# Shaping a minibinder against Vps25 from Kipferlia bialata

The target is the Vps25 subunit of the ESCRT-II complex from Kipferlia bialata.

Target sequence: MSPSSASPPLTPSLQRVAEMRQRQTHLWGELVLRWCRHHNVKLLTVSEAASSDLFTNKDINRSLPRDAIVHVLDSLELTGHAEWEGDNKERCTVMWRSVSAWGDKVMQWANRTGYMGSIVTVSMIVDDEDDAKSELYGLESEILSKVLLHLFKQGRCDLVGYAPGQRVTGDTGVKFLTA

Starting binder sequence: MKKKRDDDDDDEDLDDEELAEEDEEYLDIAEDALKKASDGDDYDYDNISSESLQKLIDMFRKFVGFQGFFVIIR

This is the structural model for those sequences.
């Protein structure tokens, strides 16, 4: 087993290329977030994305390679805007909003739908077809759990059937509190 | 493409610095397009229009077609 890798120092030209690669990765990440937000895509599948209008230029028959797509998503994960499911780098949850920003959207939903002060299940929050434009529709349970725990710590909701250290599930009750 | 040369002996034709300058200019253009698509107040991504997103995608598609680290040749 080799305990180390010895890389030569980068020349100024190679250093600039590395910096440009980082900048490209960041800008592609910004595009990915906007594309996912616009299409309300919270779960990005790499093989489907590779053939999408996001990463394929049909006019010249060129596409971003899978490795580049994974690299962009890895970068988003490092900044807290994405999270891989499992180890195969195929399915990636996209978090274009912070936990706090998602919390505000959940509170706006509860107020808009008239559920303030009522107990609803987590499943009802993500499955509310009465608001066809709801950004919460299909929100991944792990993300919503983080959001609800954030709201709970802020005193903006109560969690029914929940104890610290337990998982928030679709059957967990949520009571949204007025200010 | 051929380039005129003076007496400078650091000869790496179409060198990494020249290619990086073209990529940097393109990245500046792409970054500006991202700002315009956001219109300065799309920090939560709520207000990007389909037209603005399409312009942004079109810009990045040209980037896919240029020499760069993310271009695939099929």
């Amino acid at each position: 087993m080799s305990p180390s890798s010895a890389s030569p120092p980068l020349t100024p030209s190679l250093q600039r290329v590395a910096e440009m690669r980082q900048r490209q990765t960041h800008l592609w990440g910004e595009l990915v977030l906007r594309w996912c937000r616009h299409h309300n895509v919270k779960l990005l599948t790499v093989s489907e994305a590779a053939s999408s209008d996001l990463f394929t230029n049909k006019d010249i028959n060129r596409s971003l390679p899978r490795d580049a797509i994974v690299h962009v998503l890895d970068s988003l994960e490092l900044t807290g805007h994405a999270e891989w499911e499992g180890d195969n780098k195929e399915r990636c949850t996209v978090m274009w909003r912070s936990v706090s920003a998602w919390g505000d959207k959940v509170m706006q939903w509860a107020n808009r739908t008239g559920y303030m002060g009522s107990i609803v299940t987590v499943s009802m929050i993500v499955d509310d077809e009465d608001d066809a434009k709801s950004e919460l529709y299909g929100l991944e349970s792990e993300i919503l759990s983080k959001v609800l725990l954030h709201l709970f710590k802020q005193g903006r909701c109560d969690l029914v059937g929940y104890a610290p250290g337990q998982r928030v599930t679709g059957d967990t009750g949520v009571k949204f509190l007025t200010a | 493409m051929k380039k005129k040369r003076d007496d400078d002996d650091d000869d790496e034709d179409l060198d990494d610095e020249e290619l990086a300058e073209e990529d940097e200019e393109y990245l500046d253009i792409a970054e500006d397009a991202l700002k315009k698509a956001s219109d300065g107040d799309d920090y939560d991504y709520d207000n990007i229009s389909s037209e603005s997103l399409q312009k942004l995608i079109d810009m990045f598609r040209k980037f896919v077609g240029f020499q760069g680290f993310f271009v695939i040749i099929r």

Every structure and every effect on binding described here came from a model's assessment of the interface, not from measurement.

## Step 1: A20L

A20L left predicted binding essentially unchanged. On the binder's first helix, Ala20 had touched only the target's Arg16, whereas leucine also reached Val17 and Met20. Covering more of this hydrophobic patch was not enough by itself, and the starting design remained the parent.

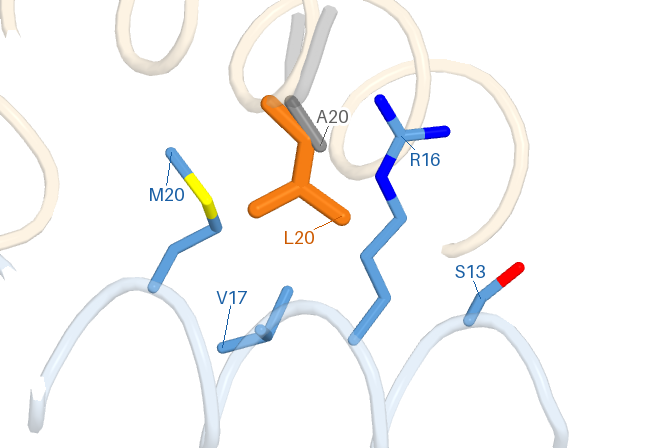
A20L beside target Ser13, Arg16, Val17 and Met20, with the old side chain gray, the new one orange and target residues blue. Only one of the repeated predictions is pictured each time, with dashes for its possible hydrogen bonds; the text counts only contacts that most of the models share.

## Step 2: E24R, L34V, F63V, F70E

Together, E24R, L34V, F63V and F70E gave a predicted loss and were dropped. The model could not place this variant reliably, so only the old contacts offered clues. Binder Glu24 had paired with target Arg16, which an arginine would probably repel. Binder Leu34 had rested on target Leu27, Glu30 and Arg34, and binder Phe70 on target Gln24, Thr25, Leu64 and His71. The binder's Phe63 had no consistent partner.

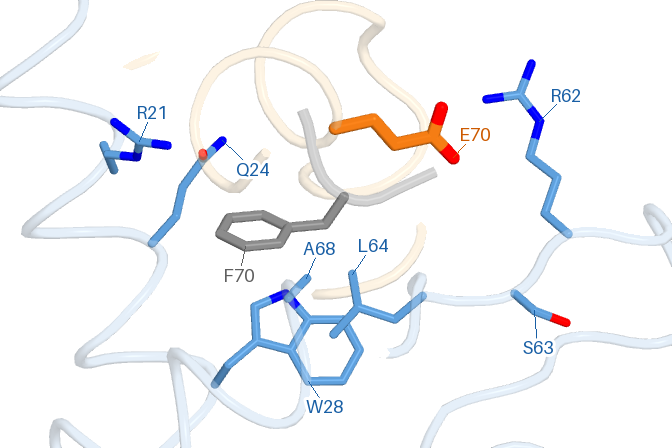
F70E with target Arg21, Gln24, Trp28, Arg62, Ser63, Leu64 and Ala68.

## Step 3: I72K

I72K made no real difference in silico. Ile72, in the binder's tail, had made no lasting contact. The lysine lay against target Arg21, where like charges may have offset any benefit from packing. The parent stayed.

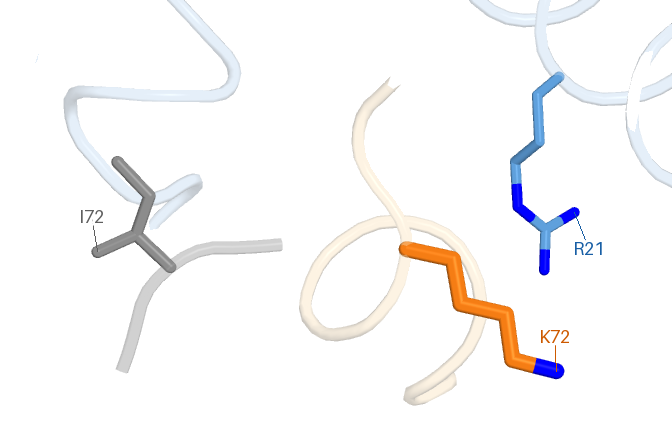
I72K near target Arg21, with the old binder overlaid on the new pose.

## Step 4: Y45P, D46E, I57L, V64I

The combination of Y45P, D46E, I57L and V64I was predicted to stabilize the complex and became the parent. The pose shifted, and the binder's second helix engaged more broadly. Where Ile57 had met only target Trp35, leucine added Leu31, Asp53 and Leu54. Isoleucine at binder position 64 kept valine's contacts with target Trp28, Arg62 and Ser63 and added Phe55, Thr56, Asn57 and Leu64.

The binder's connecting loop gave up contacts. Pro45 retained a backbone hydrogen bond to target Arg37 but lost tyrosine's packing and its bond to target Glu30. Binder Glu46 lacked aspartate's salt bridges to target Arg37 and Arg97, although binder Asp44 took up Arg97. Better helix packing plausibly outweighed these losses, but no substitution was tested alone.

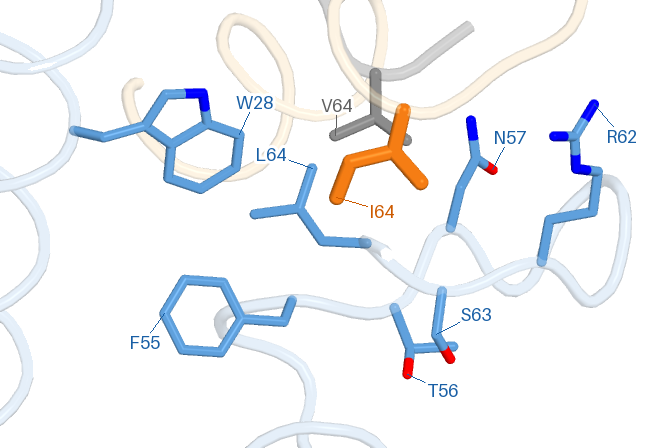
V64I among target Trp28, Phe55, Thr56, Asn57, Arg62, Ser63 and Leu64.

## Step 5: L34M, L57Y, R61L

With L34M, L57Y and R61L, the binder was far less likely to bind, by the model, and the set was discarded. No dependable pose emerged. Tyrosine may have been too bulky for the space binder Leu57 filled beside target Leu31 and Trp35. Leucine could not replace the hydrogen bond from binder Arg61's side chain to the backbone of target Thr56, and methionine may have altered the first helix's fit against target Leu27, Glu30 and Arg34.

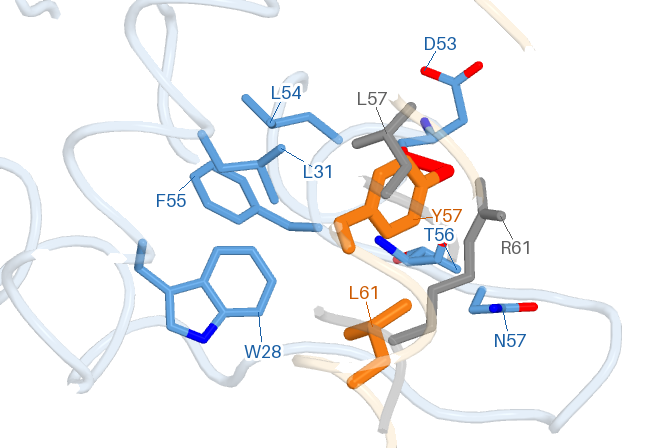
L57Y and R61L with target Trp28, Leu31 and the stretch from Asp53 to Asn57.

## Step 6: N47P

N47P produced a predicted gain and was carried forward. Asparagine and proline both leaned on target Arg37, but contacts changed earlier in the same binder loop. Tyr43 now packed against target Ala101 and hydrogen-bonded to Asp104, while binder Asp44 paired with target Lys105. Proline restricts the backbone and probably held the loop in a shape suited to this surface, outweighing small contact losses elsewhere.

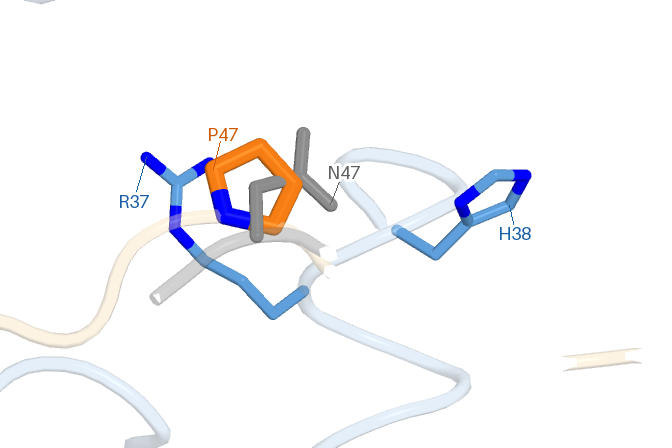
N47P next to target Arg37 and His38.

## Step 7: R74F

R74F was expected neither to help nor to hurt. The binder's terminal arginine had no stable partner, and phenylalanine settled against target Asp67. An aromatic ring probably gains little from a carboxylate, and the substitution was not kept.

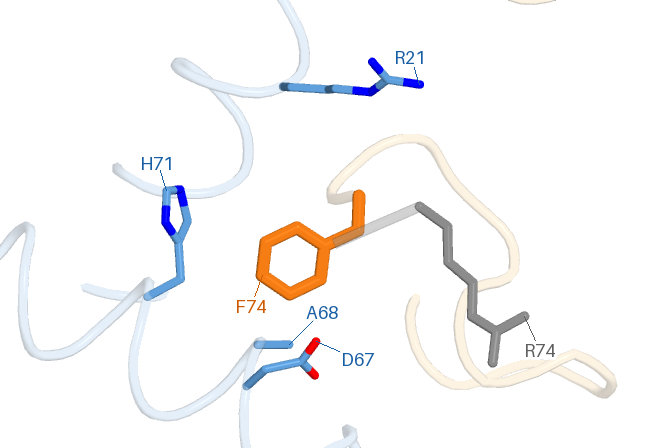
R74F with target Arg21, Asp67, Ala68 and His71.

## Step 8: A20V, S38D, L56N

The variant carrying A20V, S38D and L56N underperformed in silico and was set aside. Binder Val20 added target Arg16 to alanine's contact with Met20. Binder Ser38 had hydrogen-bonded to target Arg34; aspartate instead paired with Arg37 but sat near the like-charged Glu30. At binder position 56, asparagine traded leucine's packing on target Leu31 for a hydrogen bond to Arg34. Charge repulsion and lost hydrophobic contact were both plausible costs.

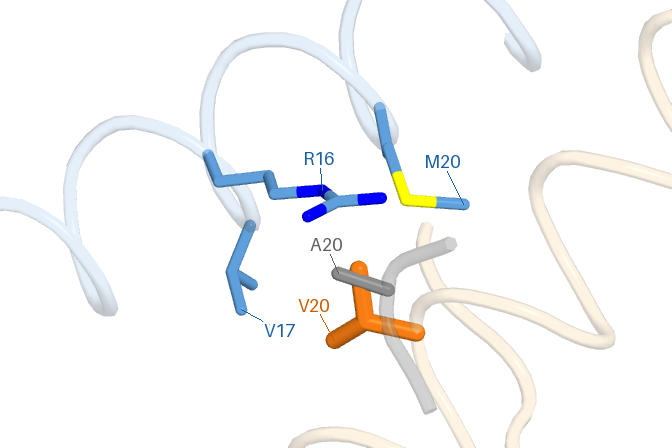
A20V beside target Arg16, Val17 and Met20.

## Step 9: A20L, E21D, S50D

A20L, E21D and S50D were jointly expected to help, and this variant became the parent. Binder Leu20 again covered target Arg16, Val17 and Met20. Binder Asp21 formed a salt bridge with that arginine, which glutamate had only grazed. Binder Asp50 preserved serine's hydrogen bond to target His38 and also packed against it. Farther away, binder Tyr43 gained backbone hydrogen bonding with target Ser98.

Because A20L alone had been neutral in an earlier parent, the aspartates or the combination may have mattered more than the leucine.

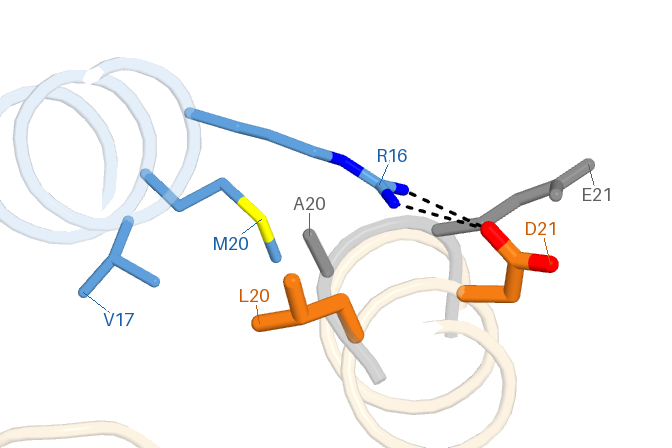
A20L and E21D with target Arg16, Val17 and Met20.

## Step 10: D7P, D32E, D44F

D7P, D32E and D44F were predicted to destabilize the complex, so the parent stood. Binder positions 7 and 32 had no regular target contact before or after. Binder Asp44, however, had bridged target Arg97 and Lys105, while phenylalanine merely brushed Arg97. The neighboring Tyr43 also lost its bonds to target Ser98. Removing an acid from this basic patch was the likeliest cause.

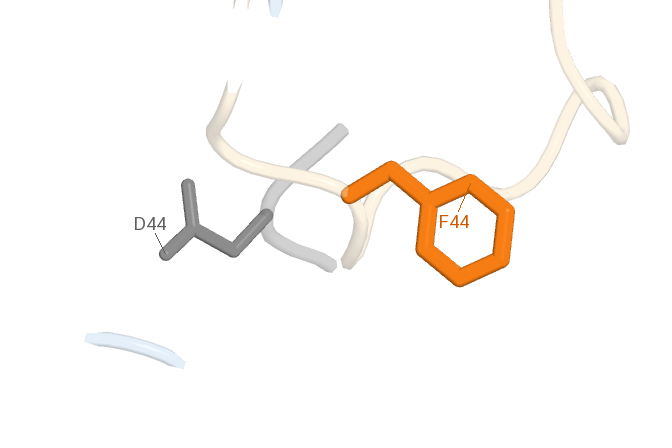
D44F, with the old binder overlaid on the new pose and no target residue near enough to draw.

## Step 11: L20D, Y43N, D44I, S49H

A large predicted loss followed L20D, Y43N, D44I and S49H, and none was retained. Binder Asp20 gave up leucine's packing and scarcely reached target Arg16. In the binder's loop, Asn43 lost tyrosine's hold on target Ser98, Ser100, Ala101 and Asp104, and Ile44 exchanged aspartate's salt bridges for a backbone bond to target Arg37. Binder His49 lost serine's marginal contact with target His38. Two separate attachment points thus seemed to weaken together.

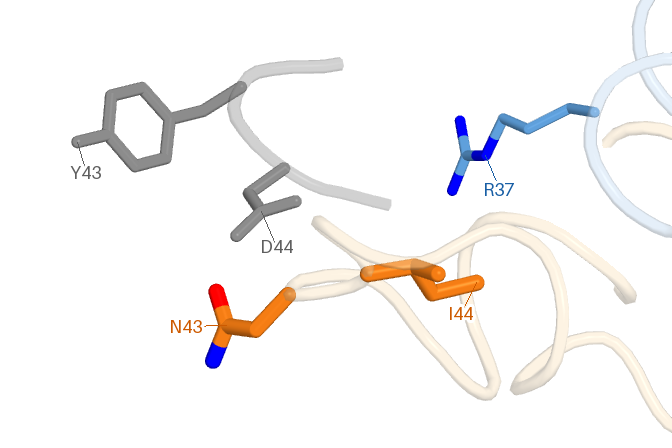
Y43N and D44I near target Arg37, with the old binder overlaid on the new pose.

## Step 12: D28W, P45D, P47Q, I48Y

D28W, P45D, P47Q and I48Y underperformed badly in silico and were rejected. Binder Trp28 could not maintain aspartate's salt bridge to target Arg23. Binder Asp45 paired with target Arg97 and Lys105 in place of proline's contacts with Arg37 and Trp96. Binder Gln47 left target Arg37, and binder Tyr48 bonded to target Arg34 rather than His38. Removing both prolines may have loosened the loop, and the new salt bridges did not rescue the variant.

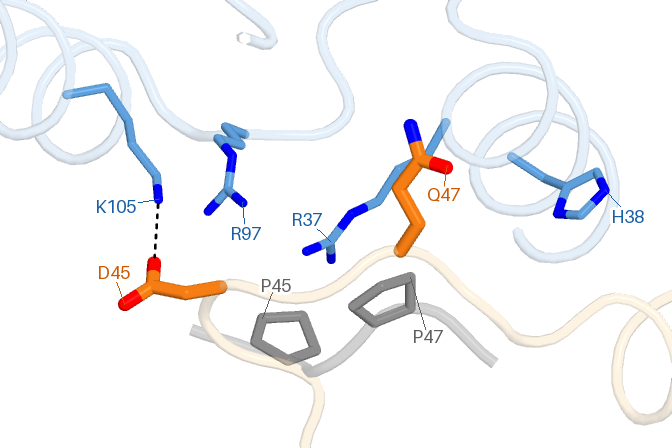
P45D and P47Q with target Arg37, His38, Arg97 and Lys105, the old binder overlaid on the new pose.

## Step 13: L27E, L57V, F69Q, F70Y

The model rated the binder with L27E, L57V, F69Q and F70Y much less likely to bind, and the parent was kept. Binder Glu27 preserved leucine's contacts with target Met20, Arg23, Gln24 and Leu27, even adding a salt bridge to Arg23 and a hydrogen bond to Gln24. Partly burying a charge there may nevertheless have been costly. The shorter binder Val57 hardly reached target Leu31 and Trp35. In the binder's tail, Gln69 lost target Met20 and Arg21, and Tyr70 moved from target Ala68 and His71 to Val17.

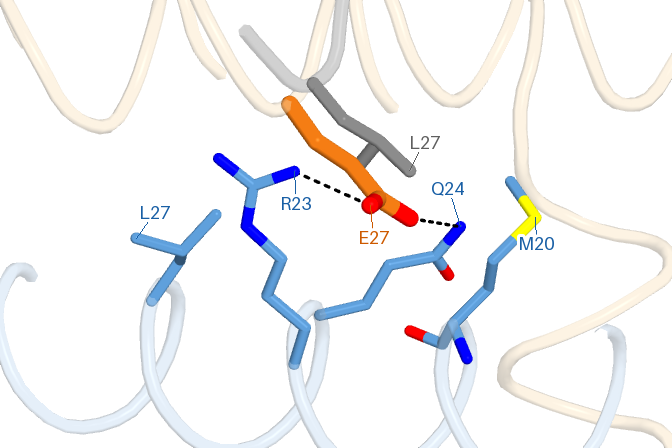
L27E among target Met20, Arg23, Gln24 and Leu27.

## Step 14: E24M, L27Q, L57K, F70N

E24M, L27Q, L57K and F70N were expected to hurt severely and went no further. Binder Met24 lost glutamate's salt bridge to target Arg16. Binder Gln27 kept most of leucine's packing but hydrogen-bonded to target Met20's backbone instead of packing on it. Binder Lys57 paired with target Asp53 while abandoning Leu31, Trp35 and Leu54, and binder Asn70 lost the phenylalanine's contacts. Again, new polar interactions apparently could not replace hydrophobic packing.

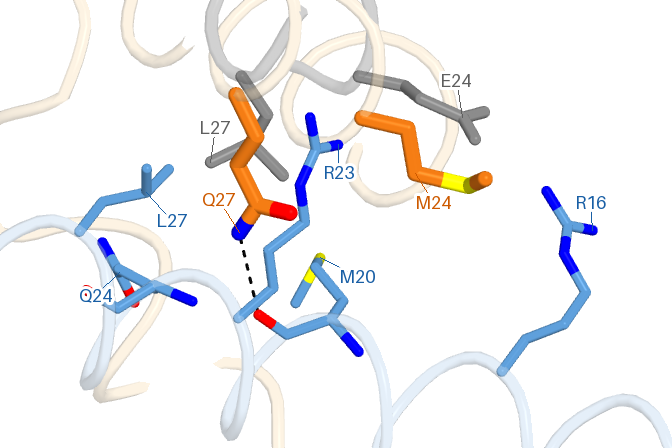
L27Q and E24M with target Arg16, Met20, Arg23, Gln24 and Leu27.

## Step 15: L20W, E46D, I64L, F70L

Combining L20W, E46D, I64L and F70L was predicted to destabilize the complex greatly, leaving the parent in place. Binder Trp20 retained leucine's partners, and either acid at binder position 46 only skimmed target Arg37. Binder Leu64, however, lost isoleucine's contacts with target Trp28, Phe55 and Ser63, while binder Leu70 left target Ala68 and His71. Side-chain shape, beyond hydrophobicity alone, probably mattered here.

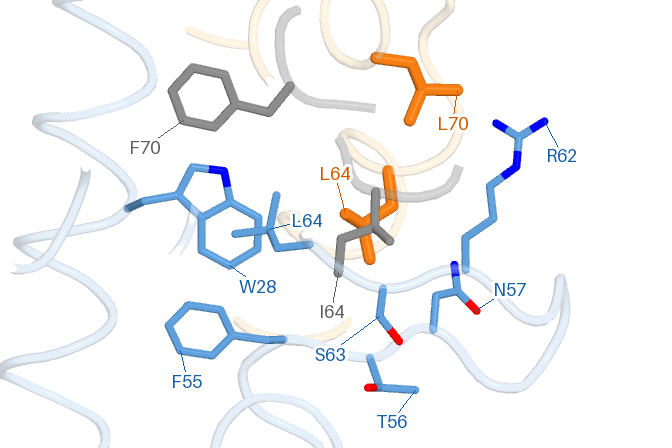
I64L and F70L with target Trp28, Phe55, Thr56, Asn57, Arg62, Ser63 and Leu64.

## Step 16: E46D, S49L, R61N

E46D, S49L and R61N brought a steep predicted loss and were not adopted. Binder positions 46 and 49 had little contact either way. Binder Asn61 still met target Asn57 but lacked arginine's hydrogen bond to the Thr56 backbone, probably for want of reach. Binder Tyr43 also lost its bonds to target Ser98. These modest changes did not fully explain so large a drop.

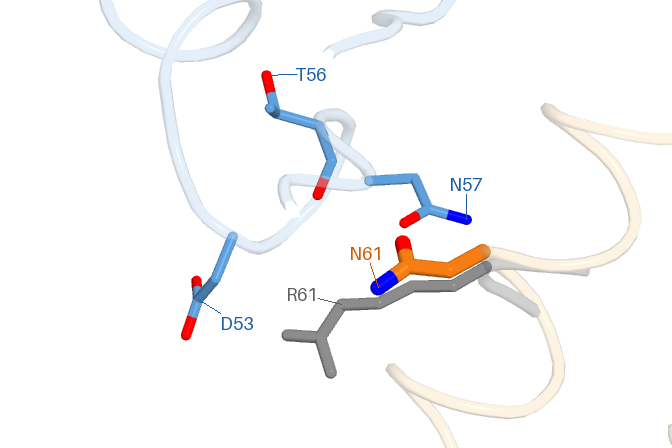
R61N near target Asp53, Thr56 and Asn57.

## Step 17: Y43F, L53V, F60E

Y43F, L53V and F60E fell far below the parent in silico and were discarded. With no trustworthy pose, the explanation rested on the parent's contacts. Binder Phe43 lacked the hydroxyl that had presumably bonded to target Asp104, and valine shortened binder Leu53, which had rested on target Trp35 and His38. Perhaps most seriously, F60E put a charge where the binder's ring had covered target Leu27, Trp28 and Leu31.

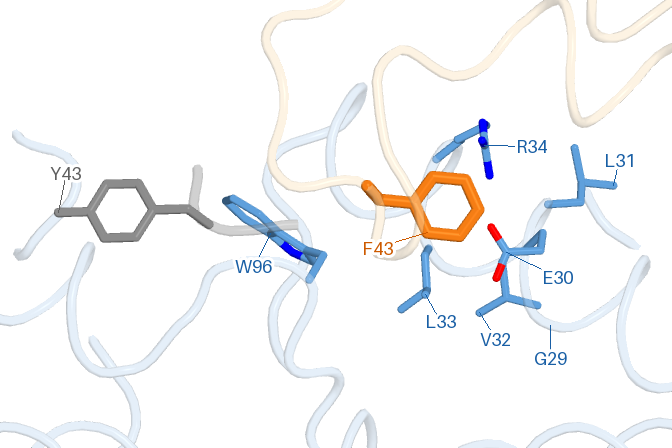
Y43F with target Gly29 through Arg34 and Trp96, the variant overlaid on the earlier design's pose.

## The resulting design

The best design came from step 9 and carried A20L, E21D, Y45P, D46E, N47P, S50D, I57L and V64I. It far outperformed the starting binder in silico, with a confidently predicted interface.

Final binder sequence: MKKKRDDDDDDEDLDDEELLDEDEEYLDIAEDALKKASDGDDYDPEPISDESLQKLLDMFRKFIGFQGFFVIIR

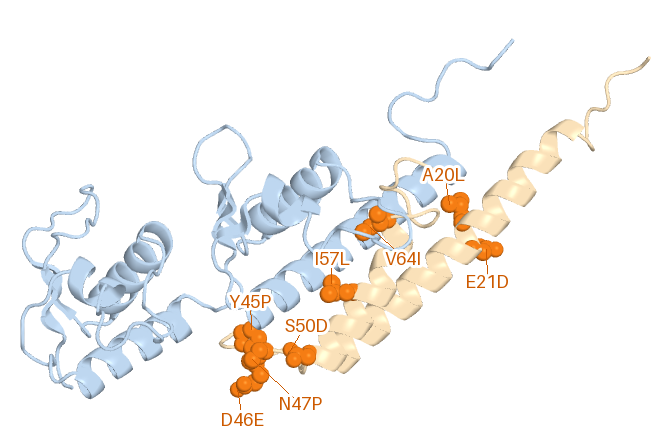
The final complex, with the target pale blue, the binder pale orange and side chains that differ from the start as orange spheres.

## What the target wants

The predictions favored a well-fitted hydrophobic core over target Leu27, Trp28, Leu31 and Trp35, supplied by binder Leu27, Leu34, Leu53, Leu56, Leu57, Phe60 and Ile64. At its edges, binder Arg61 reached the target backbone around Thr56, binder Asp50 bonded to target His38, and binder Phe69 and Phe70 added aromatic packing.

They also favored acids facing the target's basic residues: binder positions 17, 21 and 24 for Arg16, positions 28 and 31 for Arg23, and position 44 for Arg97 and Lys105. In the binder's loop, prolines at 45 and 47 accompanied Tyr43's engagement of the target from Ser98 to Asp104. Proline 47 had the clearest support, as the only substitution to give a predicted gain alone.

By the model, the changes to avoid were polar or charged residues in the core, altered size or branching at binder positions 57 and 64, and removal of the paired acids or loop prolines. Those warnings came from grouped substitutions, so individual blame remained uncertain. New contacts at binder positions 72 and 74 offered no predicted benefit.